The target is a ferrous iron transporter FeoA-like domain-containing protein from unclassified Acidobacteriota: MEPQPDENRQGSEAGIRLVQLGRGDRGRMAAAELERDECQLLHALGLTDRCLLKVCKQGDPCIVQVRATRIGISQRLAERILVVPAESE

The binder is a nanobody (VHH), numbered here sequentially along the chain, and this is its starting design: QVQLQESGGGLVQAGGSLRLSCAASGRISSNPNMAWFRQTPGKEREFVAAISVRGGLTLYADSVKGRLTISRGNAKNTVSLQMNVLKPDDTAVYYCAAIQRVGGRPHLYWGQGTQVTVSS

Every structure and every binding outcome described here comes from computer prediction, not measurement, and whether any of these designs really binds is unknown.

## Round 1: I51L + L59S

Two CDR2 residues of the binder change together here: I51 becomes another greasy residue, while L59 becomes a small polar one. Does the complex tolerate the pair? I51L + L59S is predicted to be strongly harmful, and the starting design remains the current lead. In that lead, L59 packs against the target's I71, while I51 only grazes the target's L41. With both mutations, the model finds no reliable placement, so there are no new contacts to read. Serine offers far less greasy surface than leucine, which may matter beside I71, but the pair doesn't show how much each mutation contributes.

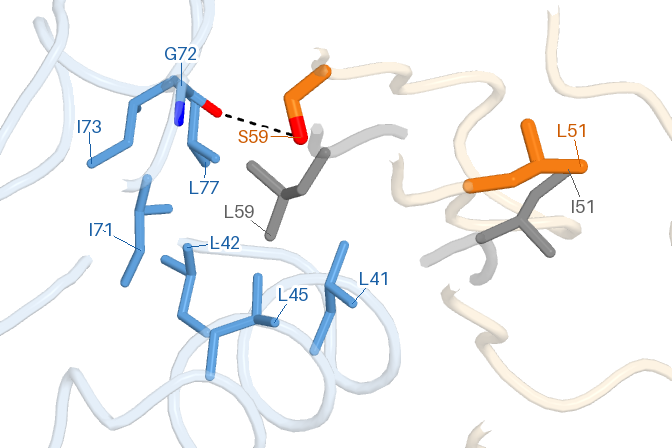
Close-up of I51L + L59S, with the old side chains in gray, the new ones in orange and target residues L41, L42, L45, I71, G72, I73 and L77 in blue. Dashes in these pictures mark polar contacts in a single prediction; a bond that most other predictions lack is treated as absent in the text.

## Round 2: L108V

L108 sits in CDR3 and rests against the target's A44. What if it becomes valine, equally greasy but shorter? L108V underperforms the current lead in silico, so L108 stays. The valine makes no steady contact with the target, and the new packing of the binder's L59 on the target's L41 doesn't make up for it in the prediction. The likely reason is size: the shorter side chain seems to give up the contact with A44.

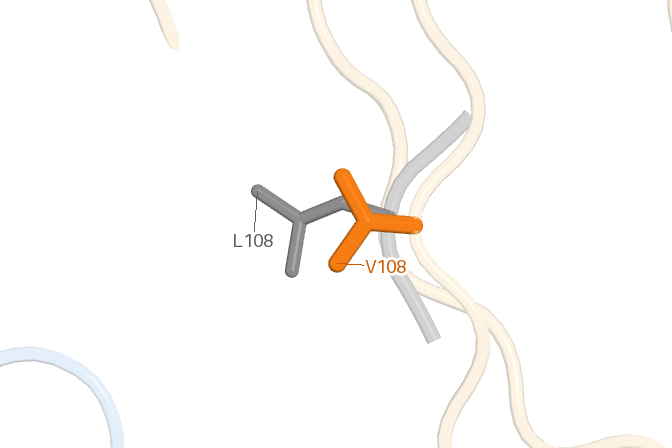
Close-up of L108V, with the old binder laid onto the new pose and no target residue close enough to be drawn.

## Round 3: V53A + L59P

Now V53 shrinks to alanine and L59 becomes proline, both in CDR2. Can the loop absorb the two changes? Computed binding goes down, and neither mutation is kept. At the sites themselves little seems amiss: A53 keeps V53's backbone hydrogen bond to the target's D37 and its packing there, and P59 touches the target's L41 and L45 as well as I71. But the whole pose shifts. The binder's Y60 loses its backbone pairing with the target's G72, and the binder's D62 loses both its backbone pairing with R70 and its packing on I63. New contacts from R54, G56 and L57 don't offset this in the prediction. Proline's rigidity may play a part, though the two mutations can't be separated.

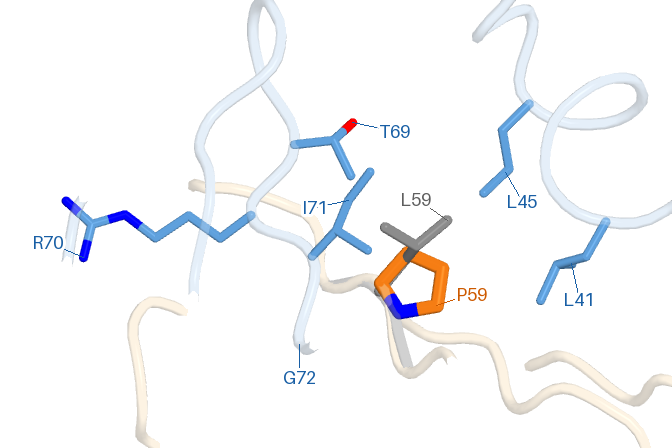
Close-up of L59P, with the old binder laid onto the new pose and target residues L41, L45, T69, R70, I71 and G72.

## Round 4: N33Q + R101N

What happens when N33 in CDR1 gains length and R101 in CDR3 loses both length and charge? N33Q + R101N is predicted to destabilize the complex severely, and the current lead is unchanged. There, N33's side chain hydrogen-bonds to the backbone of the target's D37 and packs on L41, while R101 packs on the target's Q40. The double mutant has no dependable pose. Both new residues are polar, so lost polarity is no explanation, and the contacts don't reveal which change does the damage.

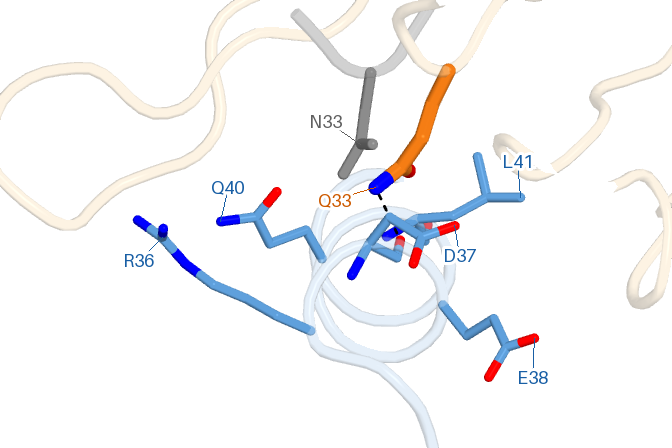
Close-up of N33Q, with target residues R36, D37, E38, Q40 and L41.

## Round 5: S52T + V53I

Each of these CDR2 mutations adds a little bulk. Is there room for it? The predicted effect is strongly negative, and both original residues stay. In the current lead, S52 lies lightly against the target's D37, E38 and L41, while V53 packs on D37 and gives it a backbone hydrogen bond. The model can't place the double mutant with confidence. Crowding is a reasonable inference, since both side chains grow where the binder already lies close to the target, but the blame can't be divided between them.

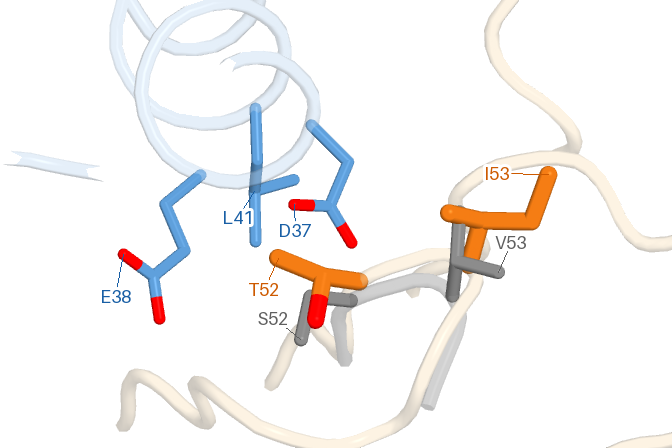
Close-up of S52T + V53I, with target residues D37, E38 and L41.

## Round 6: I99V + L108V

L108V returns, this time with I99V beside it in CDR3. Does a second trimmed side chain change the picture? In silico, the pair falls far below the current lead, which is still the starting design. Both I99 and L108 pack on the target's A44 there, and the double mutant has no trustworthy pose. Since L108V alone is predicted to do less harm, I99V probably adds to the damage, perhaps because it too gives up greasy surface near A44.

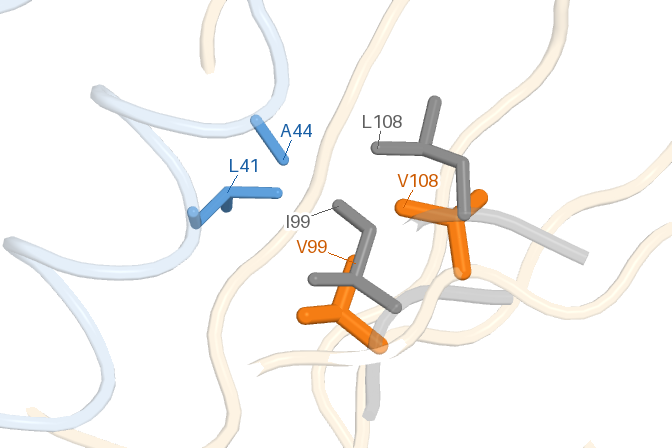
Close-up of I99V + L108V, with target residues L41 and A44.

## Round 7: I99F

If a smaller residue at 99 is doubtful, would a larger, aromatic one do better against the target's A44? I99F is predicted to be very harmful, and I99 remains. No confident arrangement emerges, so the fate of the A44 contact is unknown. The simplest inference is that phenylalanine is too bulky for a space that isoleucine fits.

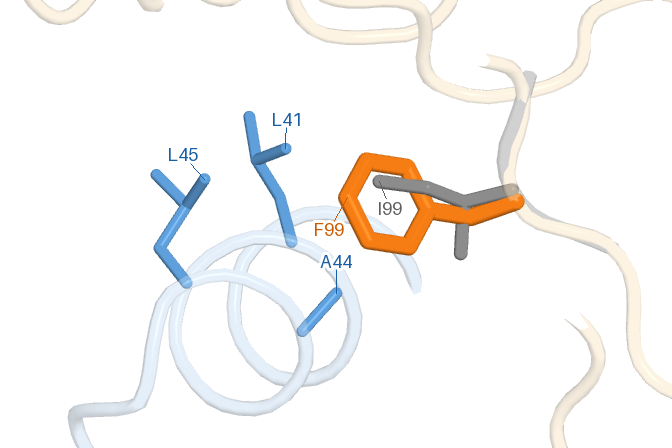
Close-up of I99F, laid onto the earlier design's pose, with target residues L41, A44 and L45.

## Round 8: R54G

R54, in CDR2, only brushes the target's D37. Can it be cut back to glycine at no cost? Apparently not: computed binding goes down, and the arginine stays. The contacts hardly explain this, because G54 brushes D37 just as lightly. One inference is charge: arginine is positive, D37 is negative, and glycine removes that attraction.

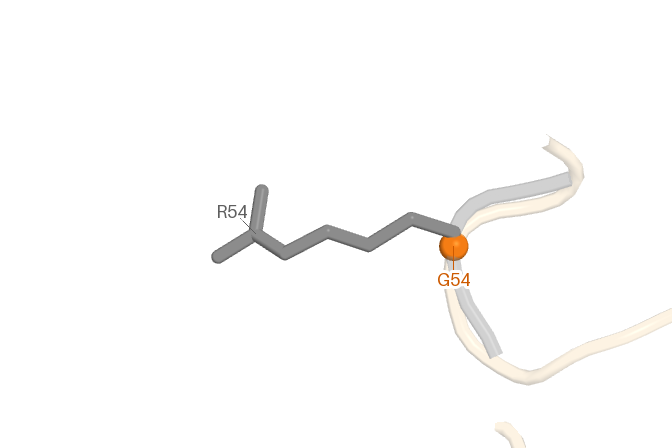
Close-up of R54G, with no target residue close enough to be drawn.

## Round 9: N33H + R101F

Here CDR1 and CDR3 each receive a ring: histidine for N33 and phenylalanine for R101. How does the pair compare? N33H + R101F outperforms the current lead in silico and replaces it. H33 keeps the side-chain hydrogen bond to the backbone of the target's D37 and the packing on L41, then adds packing on D37 and Q40 and a hydrogen bond to Q40. F101 still packs on Q40 and now reaches the target's H43 and A44. V53 loses its backbone hydrogen bond to D37, but S52 and L57 both gain packing on L41. The larger rings plausibly cover more of the target, though the credit belongs to the pair.

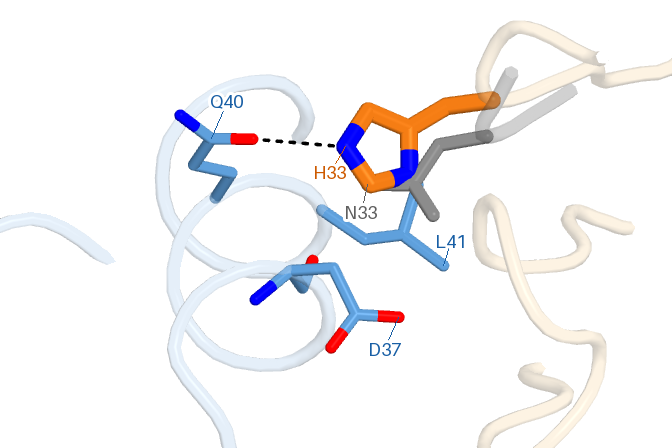
Close-up of N33H, with target residues D37, Q40 and L41.

## Round 10: H33V + G56N

Does position 33 need its polar character? This round makes H33 a valine and, in CDR2, G56 an asparagine. The pair is predicted to be harmful, so H33 and G56 remain in the current lead. V33 packs on the target's L41 and A44 but loses the hydrogen bonds to D37 and Q40, as expected for a side chain that can't form them. N56 merely grazes D37, where G56 grazed E38 and R76. Elsewhere, V53 no longer packs on D37, nor L57 on L42. The lost hydrogen bonds are a likely factor, but G56N could contribute.

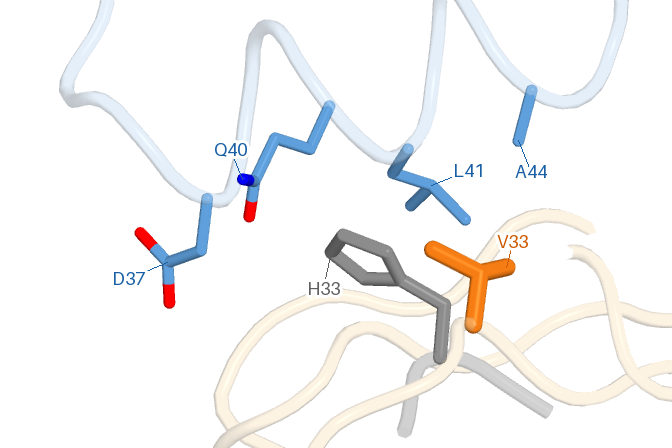
Close-up of H33V, with target residues D37, Q40, L41 and A44.

## Round 11: I51L + L59M

I51L comes back, now paired with methionine at 59, which is greasy like leucine. Is that similar enough? The pair underperforms in silico, and neither mutation is adopted. L51 touches the target's L41 as faintly as I51 did. M59 keeps its packing on L45 and I71 but exchanges L41 for L42. These differences are too small to explain the result, and it can't be assigned to either mutation.

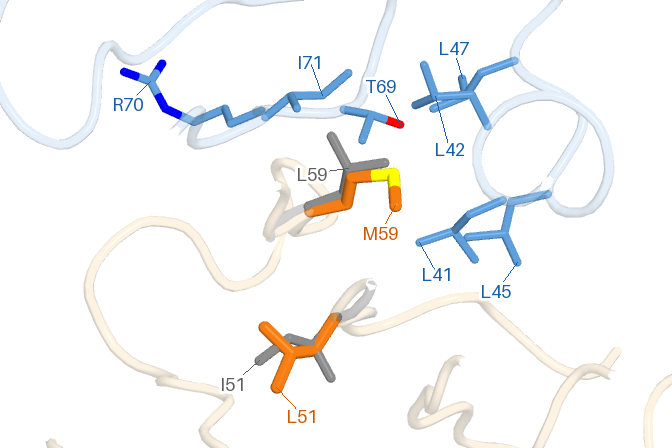
Close-up of I51L + L59M, with the old binder laid onto the new pose and target residues L41, L42, L45, L47, T69, R70 and I71.

## Round 12: V53S + P106Q

What if two greasy residues, V53 in CDR2 and P106 in CDR3, both become polar? V53S + P106Q is predicted to stabilize the complex and becomes the current lead. V53 packed on the target's D37; S53 hydrogen-bonds to it instead. Nearby, S52 gains a hydrogen bond and packing on D37, and R54 now packs there too. Q106 still rests on the target's A44, as P106 did, while L59 lets go of L45. A small polar residue plausibly suits the charged D37, but P106Q was not tested alone.

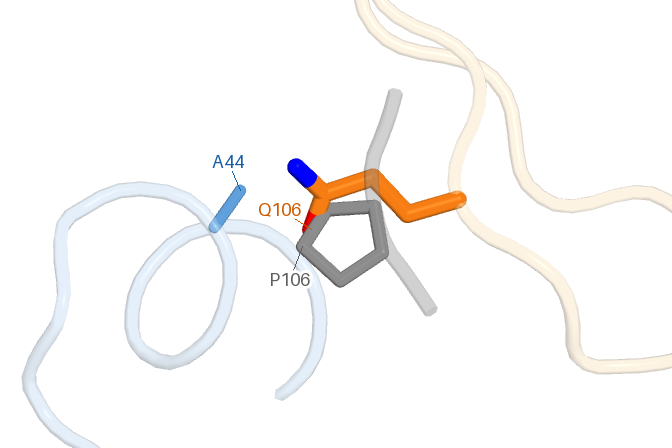
Close-up of P106Q, with target residue A44.

## Round 13: A50V

A50, in CDR2, packs on the target's L41. Would the slightly larger valine grip it better? The predicted effect is negative, and A50 stays. V50 still packs on L41, and L59 regains L45, but S52 loses its hydrogen bond and packing on D37, and R54 loses its backbone hydrogen bond there. The added bulk may disturb these neighbors.

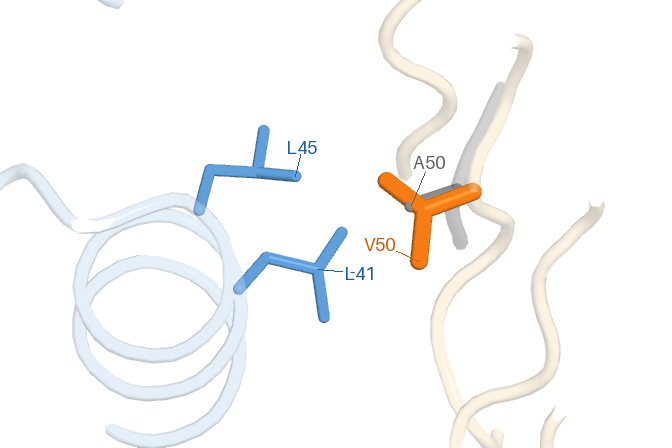
Close-up of A50V, with target residues L41 and L45.

## Round 14: R54Y + Q106L

Could an aromatic ring replace R54's charge while Q106 turns greasy? Computed binding drops sharply, and the current lead holds. Y54 keeps the backbone hydrogen bond to the target's D37 and the packing on it, and L106 still packs on A44. S53, however, loses its hydrogen bond to D37. Tyrosine lacks arginine's positive charge, which may count beside the acidic D37, but the pair hides the share of each mutation.

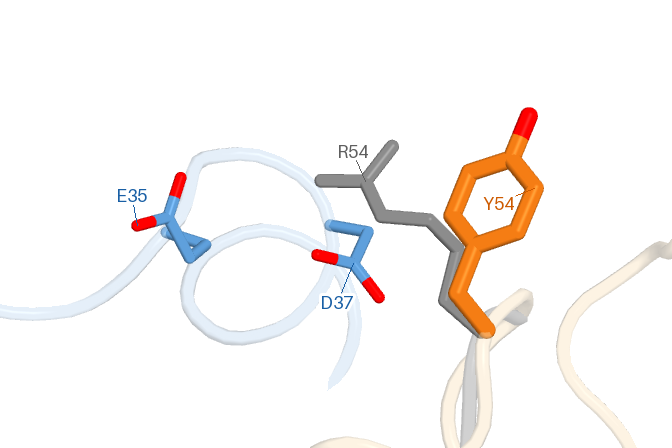
Close-up of R54Y, with target residues E35 and D37.

## Round 15: L108R

In the current lead, L108 no longer touches the target steadily. What does a long, charged arginine do there? L108R is predicted to be helpful and is carried forward. Its side chain hydrogen-bonds to the backbone of the target's A44, and L59 gains packing on L41 and L45. One less welcome change is that the binder's K65 now lies near the target's K57, which has the same charge. Arginine's length and polarity probably let it make a contact that leucine does not.

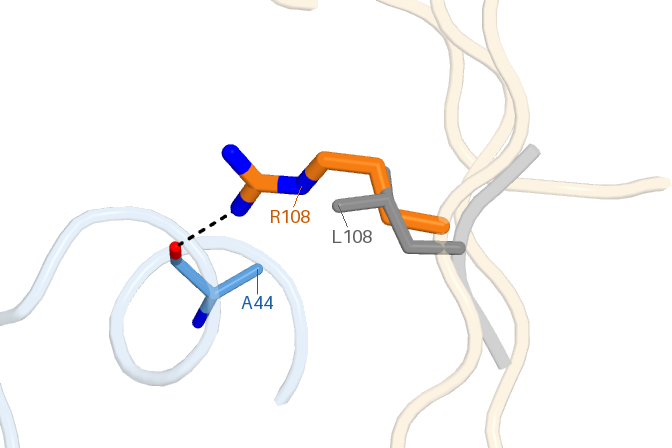
Close-up of L108R, with target residue A44.

## Round 16: F101K

Does position 101 need its aromatic ring, or will a long, positive lysine serve? F101K is predicted to destabilize the complex, so F101 remains. The phenylalanine packs on the target's Q40; the lysine finds no steady partner. H33 also loses its packing on D37 and its hydrogen bond to Q40, and L59 loses L41. The lost ring surface is the likeliest reason.

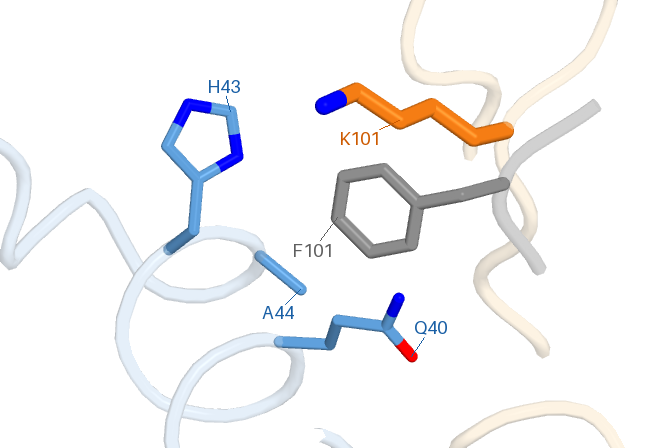
Close-up of F101K, with target residues Q40, H43 and A44.

## Round 17: G56A + L57A

How much does CDR2 rely on the bulk of L57? Here it becomes alanine, as does its neighbor G56. The pair underperforms the current lead in silico, and both residues are retained. A57 still packs on the target's E38 and L77 but no longer on L41 and L42, while A56 makes only faint contacts. Losing greasy surface at 57 fits the decline, although G56A may share in it.

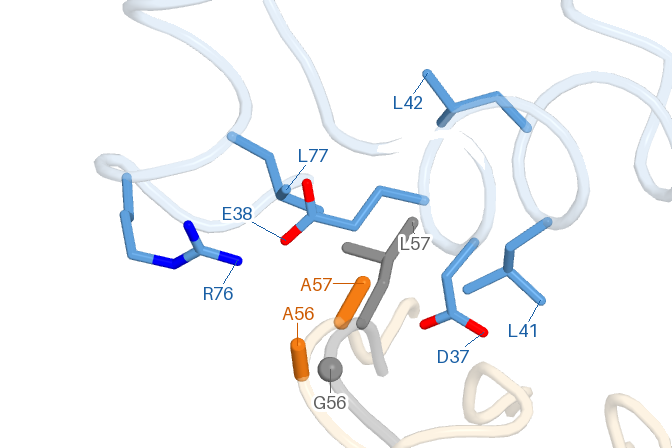
Close-up of G56A + L57A, with target residues D37, E38, L41, L42, R76 and L77.

## Round 18: I51A

I51 has only ever grazed the target's L41. What if most of its side chain goes? I51A is predicted to be harmless: computed binding is about the same, and the current lead keeps its isoleucine. A51 makes the same faint contact with L41, which fits a position that contributes little directly.

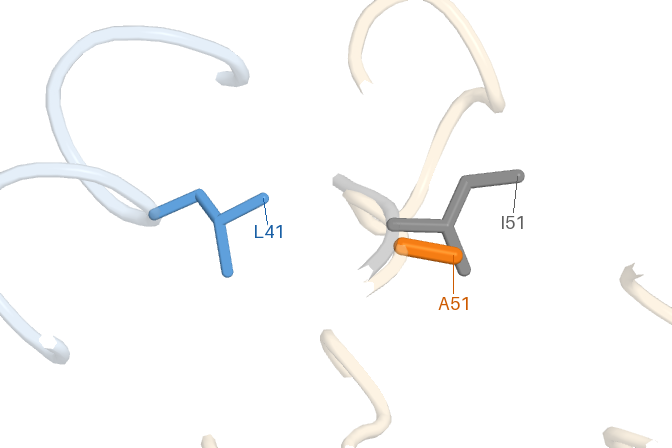
Close-up of I51A, with target residue L41.

## Round 19: S52L

S52 hydrogen-bonds to the target's D37 and packs on D37, E38 and L41. Would a large, greasy leucine make more of L41? S52L is predicted to be severely harmful, and S52 stays. L52 packs on E38 and L41 but loses D37 entirely. The pose shifts, and H33 gives up both its hydrogen bond to Q40 and its packing there. Leucine is bulkier than serine and can't replace its side-chain hydrogen bonding, and either difference could be responsible.

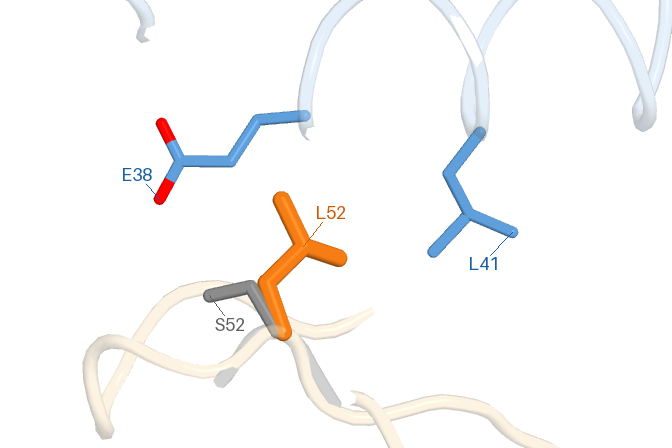
Close-up of S52L, with the old binder laid onto the new pose and target residues E38 and L41.

The overall best is therefore the design from round 15, carrying N33H, V53S, R101F, P106Q and L108R, and it is predicted to be far better than the start: QVQLQESGGGLVQAGGSLRLSCAASGRISSNPHMAWFRQTPGKEREFVAAISSRGGLTLYADSVKGRLTISRGNAKNTVSLQMNVLKPDDTAVYYCAAIQFVGGRQHRYWGQGTQVTVSS

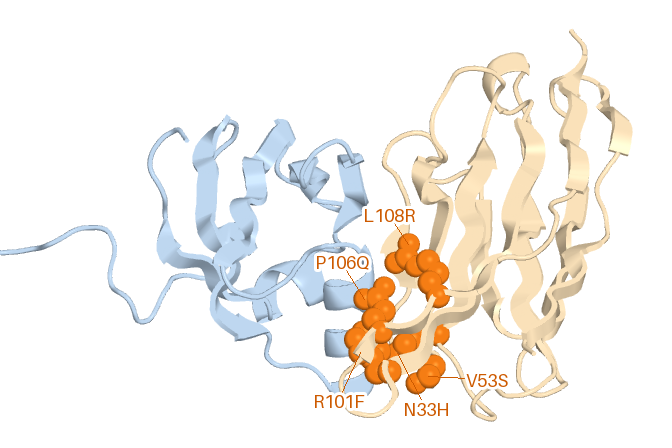
The whole final complex, with the target in pale blue, the binder in pale orange and the side chains that differ from the start as orange spheres.

## What this target wants from a binder

The predictions favor a binder that meets the target's acidic D37 with small polar and positive residues, and its greasy patch with well-sized greasy ones.

Around D37, S52 is best left small: leucine alone is strongly harmful. Serine also appears to suit position 53, though it arrived with P106Q. R54 is worth keeping, since glycine alone does harm, and in the final model the arginine forms salt bridges with the target's E35 and D37. At 33, histidine looks best for combining ring surface with hydrogen bonding, although every mutation there had a partner.

Along the target's L41, L42, L45, I71 and L77, the predictions favor leucine at 57 and 59. Serine, proline and methionine at 59, and alanine at 57, all appeared in weaker pairs, so that advice is less certain. A50 should stay small. Position 51 is tolerant, at least of alanine.

In CDR3, I99 seems closely matched to its place near A44: phenylalanine is clearly too much, and valine is doubtful. Position 101 favors an aromatic ring over lysine, and 108 favors an arginine that can reach A44's backbone. Glutamine is acceptable at 106, but its own effect is unresolved.

What to avoid, then, is extra bulk at 50, 52 and 99, loss of the positive charge at 54, and changes that disturb the backbone pairing of the binder's Y60 and D62 with the target's G72 and R70. The binder's K65, close to the target's K57, remains an untested spot.